Researcher: Which surface of this KTSC domain-containing protein from Pseudomonadota is the nanobody meant to cover? Here are the two chains, numbered sequentially from the first residue shown.

Target: MEMKLVNAGKLRAIGYDAGGRILRVEFDDRRLVEYAGVPSETWRRLSTAGSMWSFFRDNIEDEYAARRVK

Starting nanobody: QVQLVESGGGLVQPGGSLRLSCAASGFTDDDYIMAWFRQAPGKEREGVSWLSVSGGRTTYVDSVKDRFTISRHNANNTVYLQMNMLKPEDTAIYYCAARDRGGGINLEEFYAYWGQGTQVTVSS

Modelled complex:
Amino acid sequence: MEMKLVNAGKLRAIGYDAGGRILRVEFDDRRLVEYAGVPSETWRRLSTAGSMWSFFRDNIEDEYAARRVK
Amino acid sequence: QVQLVESGGGLVQPGGSLRLSCAASGFTDDDYIMAWFRQAPGKEREGVSWLSVSGGRTTYVDSVKDRFTISRHNANNTVYLQMNMLKPEDTAIYYCAARDRGGGINLEEFYAYWGQGTQVTVSS
């Protein structure tokens, strides 16, 4: 999936796979984490948020199953 | 340096209550997650409850939902776990843990800081 560099709080880059409903996040320490079952509307809200870091903390981090990719 | 110190464990009869405390020091801001994990004899350690310090959001595993309450006192930077209607299966060493934001809140590998644990025993 294509990753977009955002540098917002601890978010370095974000990407979304609509077919798989997978959000991938690269954190500022270069960890890669994937969140499963993320609706495309949630991706849209994240990618257009005024504070992506705050949106991630409040709406994603504890709502979707996470796995560390790297 | 971050330190976590648990207290409040003990022996209690089924149906009883206990309140665990976790005193946190050394954090530079409120942008972190505090959690309680537990390890029963012969079992893997499991998450019990989580609290976002800055946002106050709380989460629980199903097995303790409506019986346990996680809370925080800002003035003394202490996180509590109120445990009501205790059952023998709640017997475990309870650990306080913490991590910075970013990652998954329920996976041990994301928690960088751990207390030494406090024993809770529920026995008739």

Modeller: It is a strongly charged patch. One side is a loop with three acids in a row, Glu61, Asp62 and Glu63, followed by Tyr64 and Ala65. Beside it lie strands carrying Arg31, Val33, Tyr35, Arg67 and Arg68, and a helix adds Trp53, Arg57 and Asp58. A binder therefore meets negative and positive ground close together. The starting nanobody has no reliable modelled placement here, so its contacts are unknown. Everything we discuss, structures and verdicts alike, is a prediction model's opinion of the interface; none of it is a laboratory measurement.

Researcher: Begin with the third loop, CDR3. What does phenylalanine 110 to leucine do?

Modeller: This edit is predicted to weaken binding, so the parent stays as it is. Leucine is still greasy but has no aromatic ring. Neither version has a trustworthy placement, so no contact explains the drop.

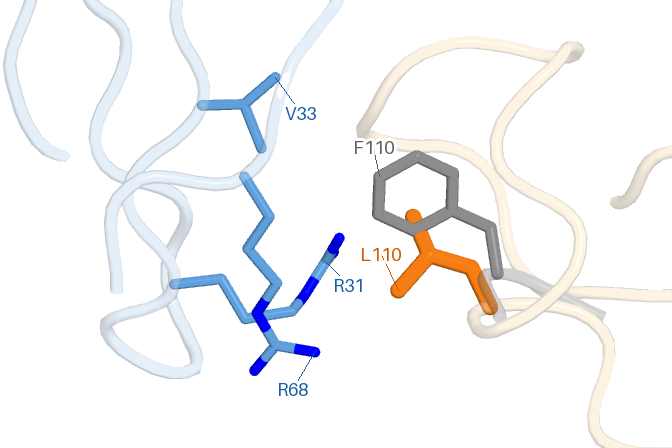
Phenylalanine 110 to leucine in close-up, old side chain gray, new one orange, and target residues Arg31, Val33 and Arg68 blue. Throughout, dashed lines are the polar contacts of just the one model drawn; some don't hold up in repeat predictions, and the text doesn't count them.

Researcher: Next door, still in CDR3, what about tyrosine 111 to phenylalanine?

Modeller: Binding is predicted to weaken, and the parent is kept. The edit removes only a hydroxyl group, so lost polarity may be the cost. That is a guess from chemistry, because the model doesn't settle on a pose before or after.

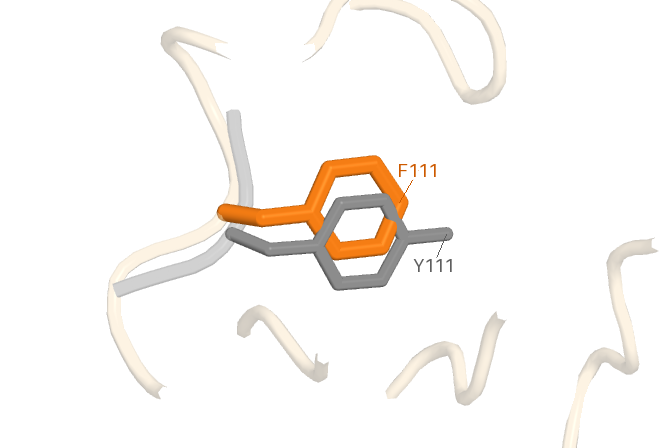
Tyrosine 111 to phenylalanine in close-up, with no target residue near enough to be drawn.

Researcher: Now two edits together in CDR3: arginine 101 to tyrosine and glycine 103 to aspartate.

Modeller: The pair is predicted to weaken binding, and neither edit is carried forward. One removes a positive charge and the other adds a negative one, so the loop's charge shifts by two units. Without a dependable pose, and with both made at once, the blame can't be assigned to either.

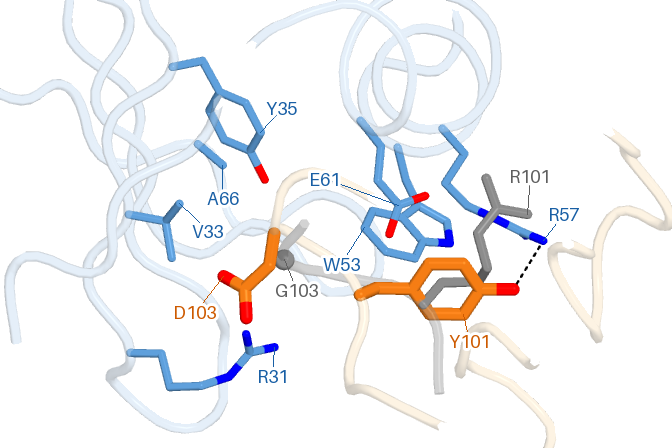
Arginine 101 to tyrosine and glycine 103 to aspartate, shown with target residues including Arg31, Tyr35, Trp53, Arg57 and Glu61.

Researcher: And the neighbouring glycines, with glycine 102 to arginine and glycine 104 to leucine?

Modeller: This variant, too, is predicted to weaken binding; the parent is unchanged. Glycine has no side chain, so both edits put bulk where there was none, and the loop may not accommodate it. The contacts remain unresolved, and the two effects can't be separated.

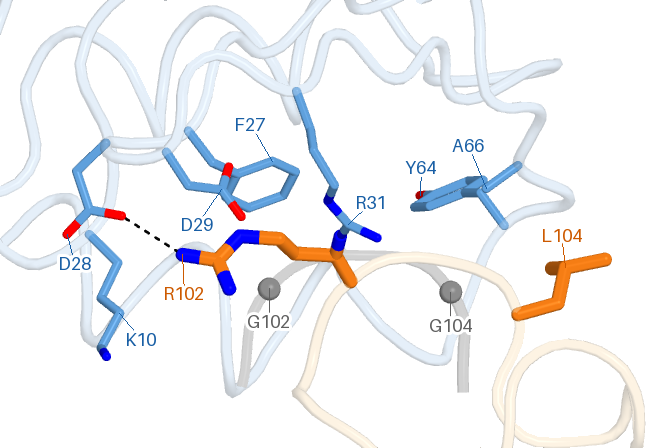
Glycine 102 to arginine and glycine 104 to leucine, shown with target residues including Lys10, Phe27, Arg31 and Tyr64.

Researcher: Moving to the first loop, CDR1: aspartate 31 to tryptophan?

Modeller: The model predicts weaker binding, and aspartate stays. The edit trades a small negative side chain for a large aromatic one. Losing an acid may hurt against a surface with several arginines, though no confident contact is available to confirm it.

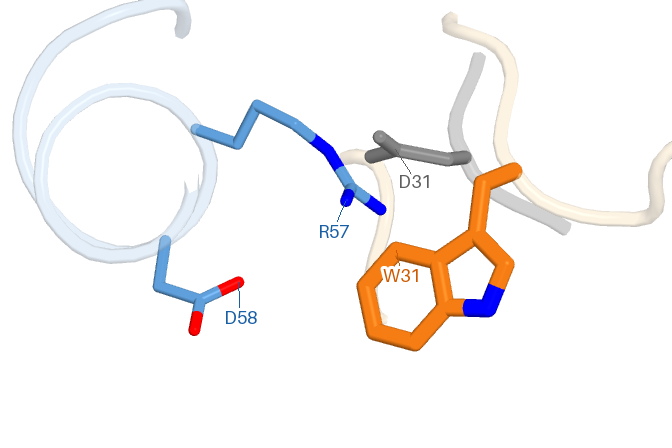
Aspartate 31 to tryptophan, with the old binder laid onto the new pose and target residues Arg57 and Asp58 drawn.

Researcher: What if the second loop, CDR2, changes along with CDR3: arginine 57 to asparagine plus glycine 102 to phenylalanine?

Modeller: Together they are predicted to weaken binding, so both are dropped. The first replaces a charged side chain with a neutral one; the second puts a bulky ring on a glycine. Either could matter, but the poses are too uncertain to say which.

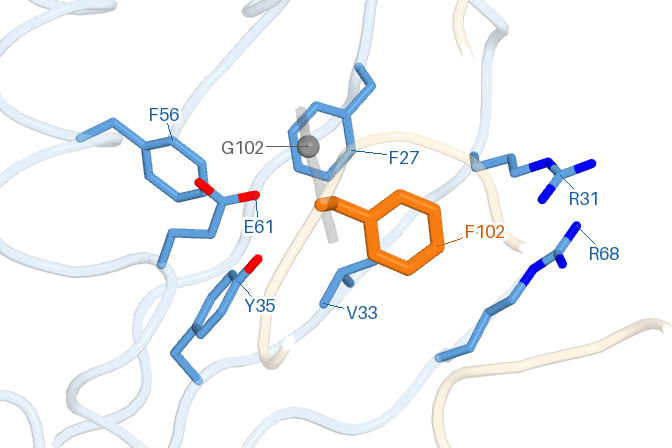
Glycine 102 to phenylalanine in close-up, with target residues including Arg31, Val33, Tyr35, Phe56 and Glu61.

Researcher: Back to CDR3 alone: isoleucine 105 to phenylalanine?

Modeller: This edit is predicted to strengthen binding and becomes part of the parent. Isoleucine has no reliable contact to compare, but Phe105 now has a modelled place against the target's Asp62, Tyr64 and Ala65. A flat aromatic ring probably suits this spot better than a branched aliphatic chain, with the target's own tyrosine close by.

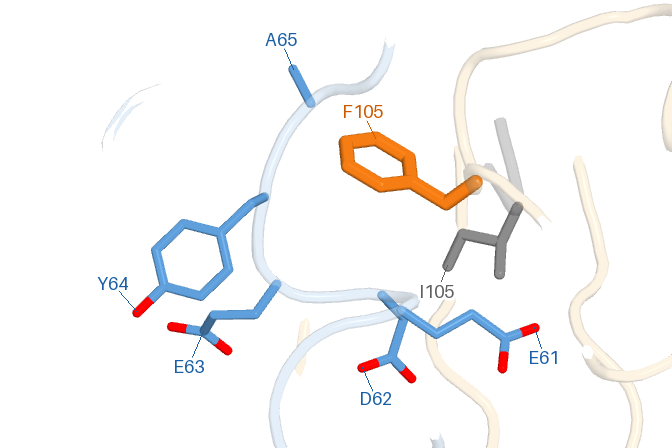
Isoleucine 105 to phenylalanine, shown with target residues Glu61, Asp62, Glu63, Tyr64 and Ala65.

Researcher: On that new parent, what does glycine 55 to arginine do in CDR2?

Modeller: It is predicted to strengthen binding by a large margin, and it is carried forward. Gly55 makes no steady contact with the target. Arg55 forms salt bridges with the target's Asp62 and Glu63, rests against Asp58 and Asp62, and uses its side chain to hydrogen-bond the backbone of Asp58. The likely reason is charge: a positive side chain arrives among acids. Elsewhere, the binder's Ser52 gains a hydrogen bond to Asp62, and the binder's Arg101 no longer crowds the target's Arg57 with like charge.

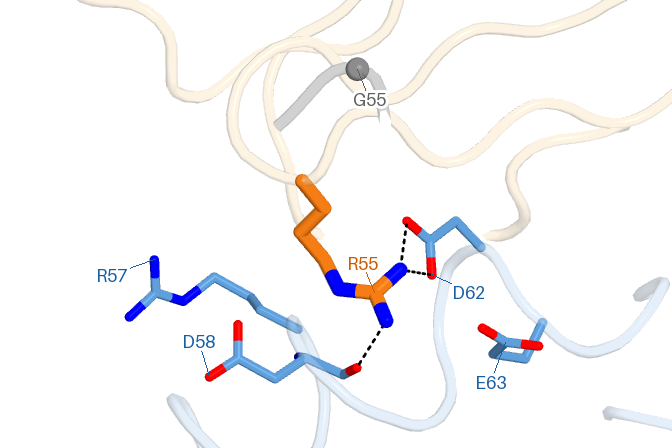
Glycine 55 to arginine, with the old binder laid onto the new pose and target residues Arg57, Asp58, Asp62 and Glu63 drawn.

Researcher: Now a CDR3 pair, phenylalanine 105 to tyrosine with asparagine 106 to arginine.

Modeller: The pair is predicted to weaken binding greatly, and the parent keeps Phe105 and Asn106. In the parent, Phe105 lies against Glu61, Asp62, Tyr64 and Ala65, while Asn106 touches Ala65 and hydrogen-bonds the backbone of Ala66 through its side chain. In the variant, neither residue has a confident placement. Arginine 106 may be unwelcome so near the target's Arg67 and Arg68, but this variant doesn't isolate it.

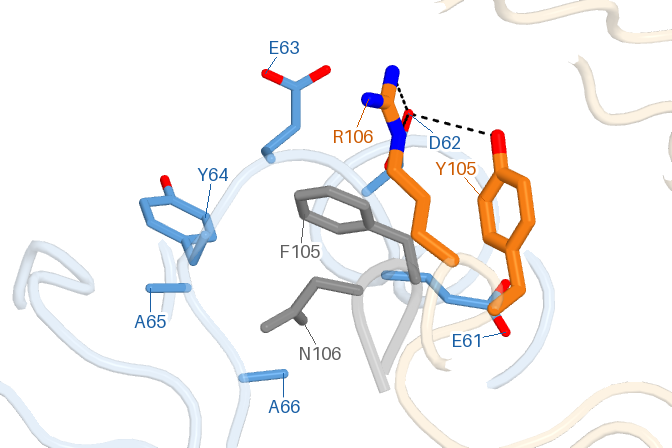
Phenylalanine 105 to tyrosine and asparagine 106 to arginine, shown with target residues including Glu61, Asp62, Tyr64, Ala65 and Ala66.

Researcher: In CDR2, what about serine 52 to threonine?

Modeller: Stronger binding is predicted, and threonine joins the parent. Both side chains hydrogen-bond Asp62, as their shared hydroxyl allows. The other changes are mixed: residue 52 and Arg55 both lose packing on Asp62, while the binder's Glu109 gains packing on the target's Arg68. These contacts don't clearly explain the improvement.

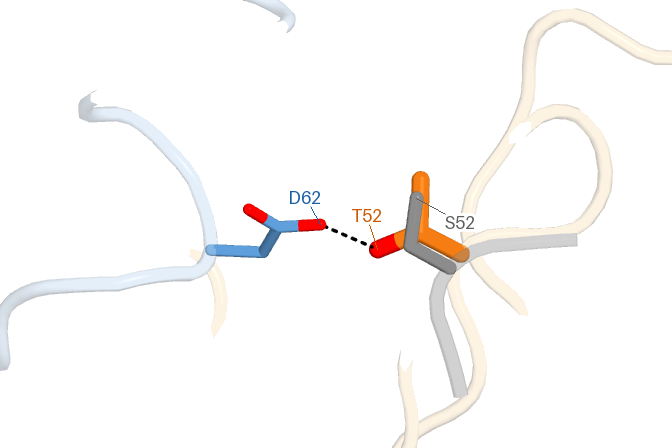
Serine 52 to threonine in close-up, with target residue Asp62 drawn.

Researcher: Another CDR3 pair: phenylalanine 105 to tyrosine, this time with phenylalanine 110 to glutamate.

Modeller: The pair is predicted to strengthen binding, and both edits are carried forward. Tyr105 still lies against Asp62 and Tyr64, giving up Glu61 and picking up Ala65. At 110, the old phenylalanine packs on Arg31 and Val33; Glu110 instead makes salt bridges with Arg31 and Arg68. An acid facing two arginines is a plausible source of the gain, though the edits aren't tested apart. There are costs: the binder's Arg99 loses its salt bridge with Glu61 and sits near the like-charged Arg31, and Glu109 loses its contacts with Arg31 and Arg68. Gly102, meanwhile, gains a backbone hydrogen bond to Arg31.

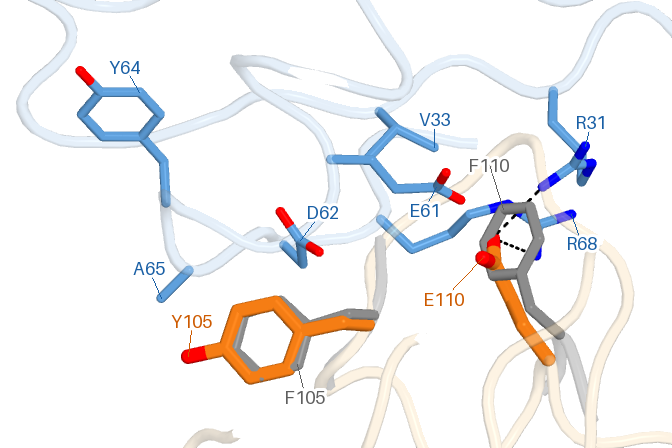
Phenylalanine 105 to tyrosine and phenylalanine 110 to glutamate, shown with target residues including Arg31, Val33, Asp62, Tyr64 and Arg68.

Researcher: With acids so close, how does tyrosine 105 to lysine fare?

Modeller: It is predicted to weaken binding, so Tyr105 stays. Lys105 remains on Asp62 and hydrogen-bonds that residue's backbone, but contact with Tyr64 and Ala65 disappears. The binder's Arg57 also stops packing on Glu63. Losing the aromatic ring probably costs more here than a positive charge returns.

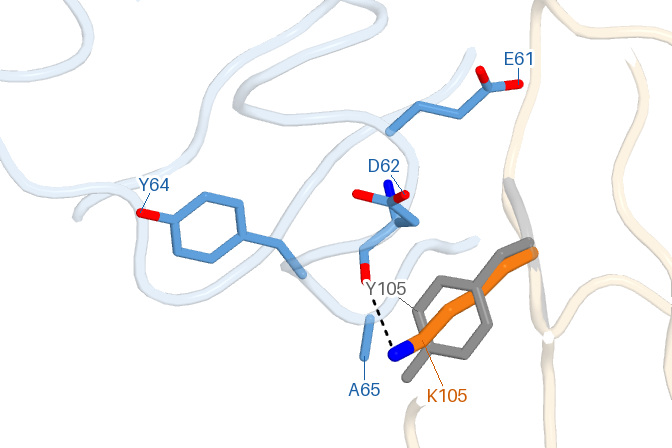
Tyrosine 105 to lysine, shown with target residues Glu61, Asp62, Tyr64 and Ala65.

Researcher: Arginine 101 to lysine keeps the charge. What happens?

Modeller: Binding is still predicted to weaken, and the arginine is retained. Arg101 packs on the target's Trp53, Arg57 and Glu61, forms a salt bridge with Glu61, and hydrogen-bonds the backbone of Arg57 with its side chain. Lys101 keeps the packing on Arg57 and Glu61 and the backbone hydrogen bond to Lys10, but loses the rest. Arginine's larger charged group probably serves this site better, so positive charge alone isn't enough.

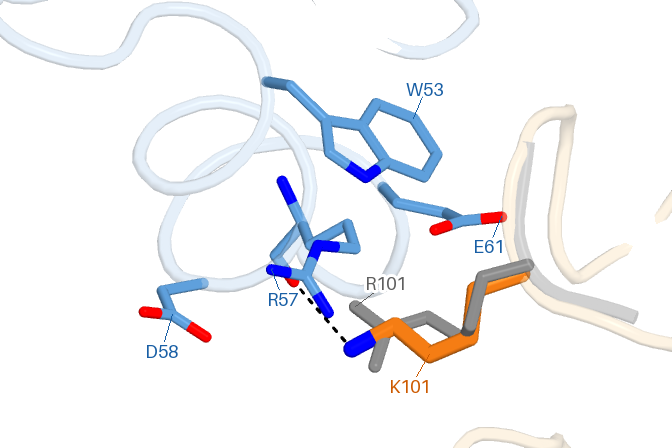
Arginine 101 to lysine, shown with target residues Trp53, Arg57, Asp58 and Glu61.

Researcher: And glycine 103 to serine, a small step in size?

Modeller: It is predicted to weaken binding severely, and glycine remains. Gly103 gives backbone hydrogen bonds to Tyr35 and Glu61. Ser103 keeps the one to Glu61 and adds contacts with Phe27 and Arg31, but loses Tyr35. The damage spreads: Ile33 leaves Glu61, and the binder's Arg101 loses Lys10 and Trp53 and ends up near the like-charged Arg57 of the target. Even a small side chain may be too much here.

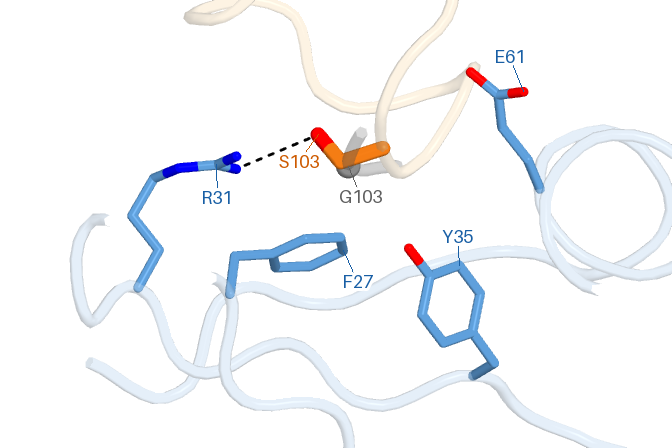
Glycine 103 to serine, shown with target residues Phe27, Arg31, Tyr35 and Glu61.

Researcher: In CDR2, what of arginine 57 to histidine?

Modeller: Predicted binding is essentially unchanged, and the parent keeps its arginine. Arg57 packs on Asp62 and Glu63 and forms a salt bridge with Glu63. His57 gives up Glu63 but stays on Asp62 and hydrogen-bonds its backbone. The new polar contact may offset the lost salt bridge.

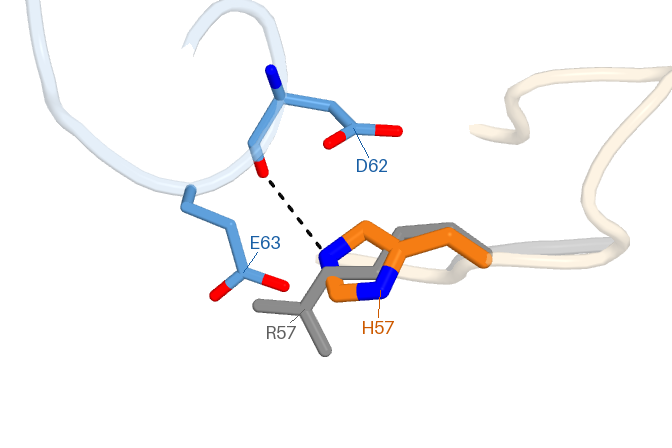
Arginine 57 to histidine, shown with target residues Asp62 and Glu63.

Researcher: And threonine 52 to isoleucine?

Modeller: This edit is predicted to weaken binding by a wide margin, so threonine stays. Ile52 packs on Asp62 but can't replace the side-chain hydrogen bond, which is probably a poor trade beside an acid. Nearby, Arg55 loses its salt bridge with Glu63, the binder's Arg57 loses its packing there, and Tyr105 leaves Tyr64.

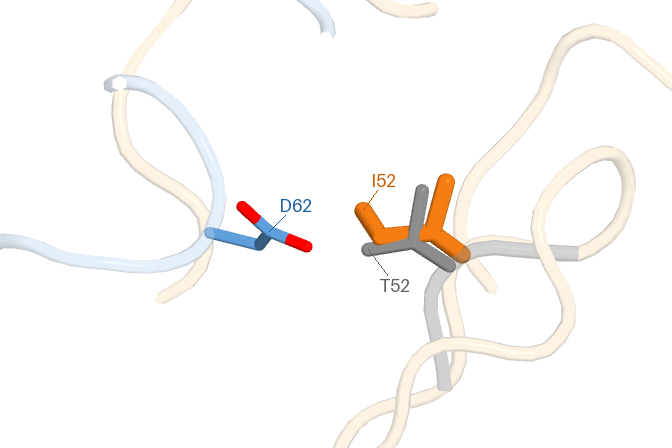
Threonine 52 to isoleucine in close-up, with target residue Asp62 drawn.

Researcher: So which design stands at the end?

Modeller: The parent from the tyrosine 105 and glutamate 110 variant, which also carries Thr52 and Arg55. Its binding is predicted to be far stronger than the starting design's, and its modelled placement is confident.

Final nanobody: QVQLVESGGGLVQPGGSLRLSCAASGFTDDDYIMAWFRQAPGKEREGVSWLTVSRGRTTYVDSVKDRFTISRHNANNTVYLQMNMLKPEDTAIYYCAARDRGGGYNLEEEYAYWGQGTQVTVSS

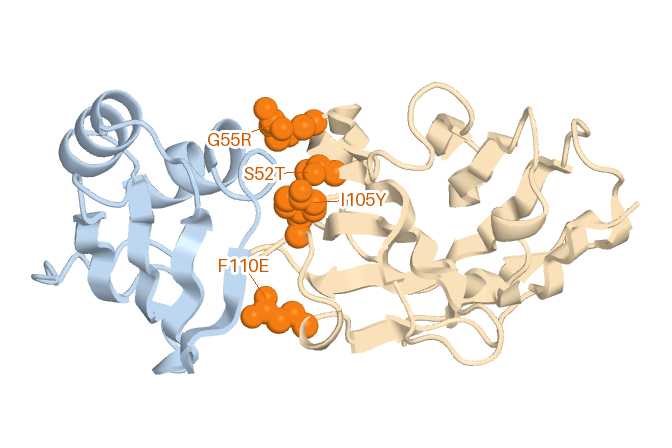
The whole final complex, target pale blue and binder pale orange, with the side chains that differ from the start as orange spheres.

Researcher: What, then, does this target want from a binder?

Modeller: The predictions favor matching its charges while keeping an aromatic contact between them. Facing the acidic loop, position 55 wants arginine, and position 52 wants a small side chain with a hydroxyl, threonine over serine, not a greasy one. Position 57 tolerates arginine or histidine. Position 101 favors arginine over lysine, reaching both Glu61 and the helix.

Position 105 wants an aromatic ring against Tyr64 and Ala65; phenylalanine and tyrosine both appear in improved variants, but they are never compared alone. Glutamate at 110 suits Arg31 and Arg68, with the caution that it arrives alongside Tyr105. Aspartate 31, modelled in a salt bridge with the target's Arg57, also looks worth keeping.

Glycine 103 is best left bare, and replacing glycine 102 appears only in weakened pairs. Avoid greasy side chains at 52, and be wary of arginine at 106, where the evidence comes from a pair. Those are the model's preferences; whether the nanobody really binds remains unknown.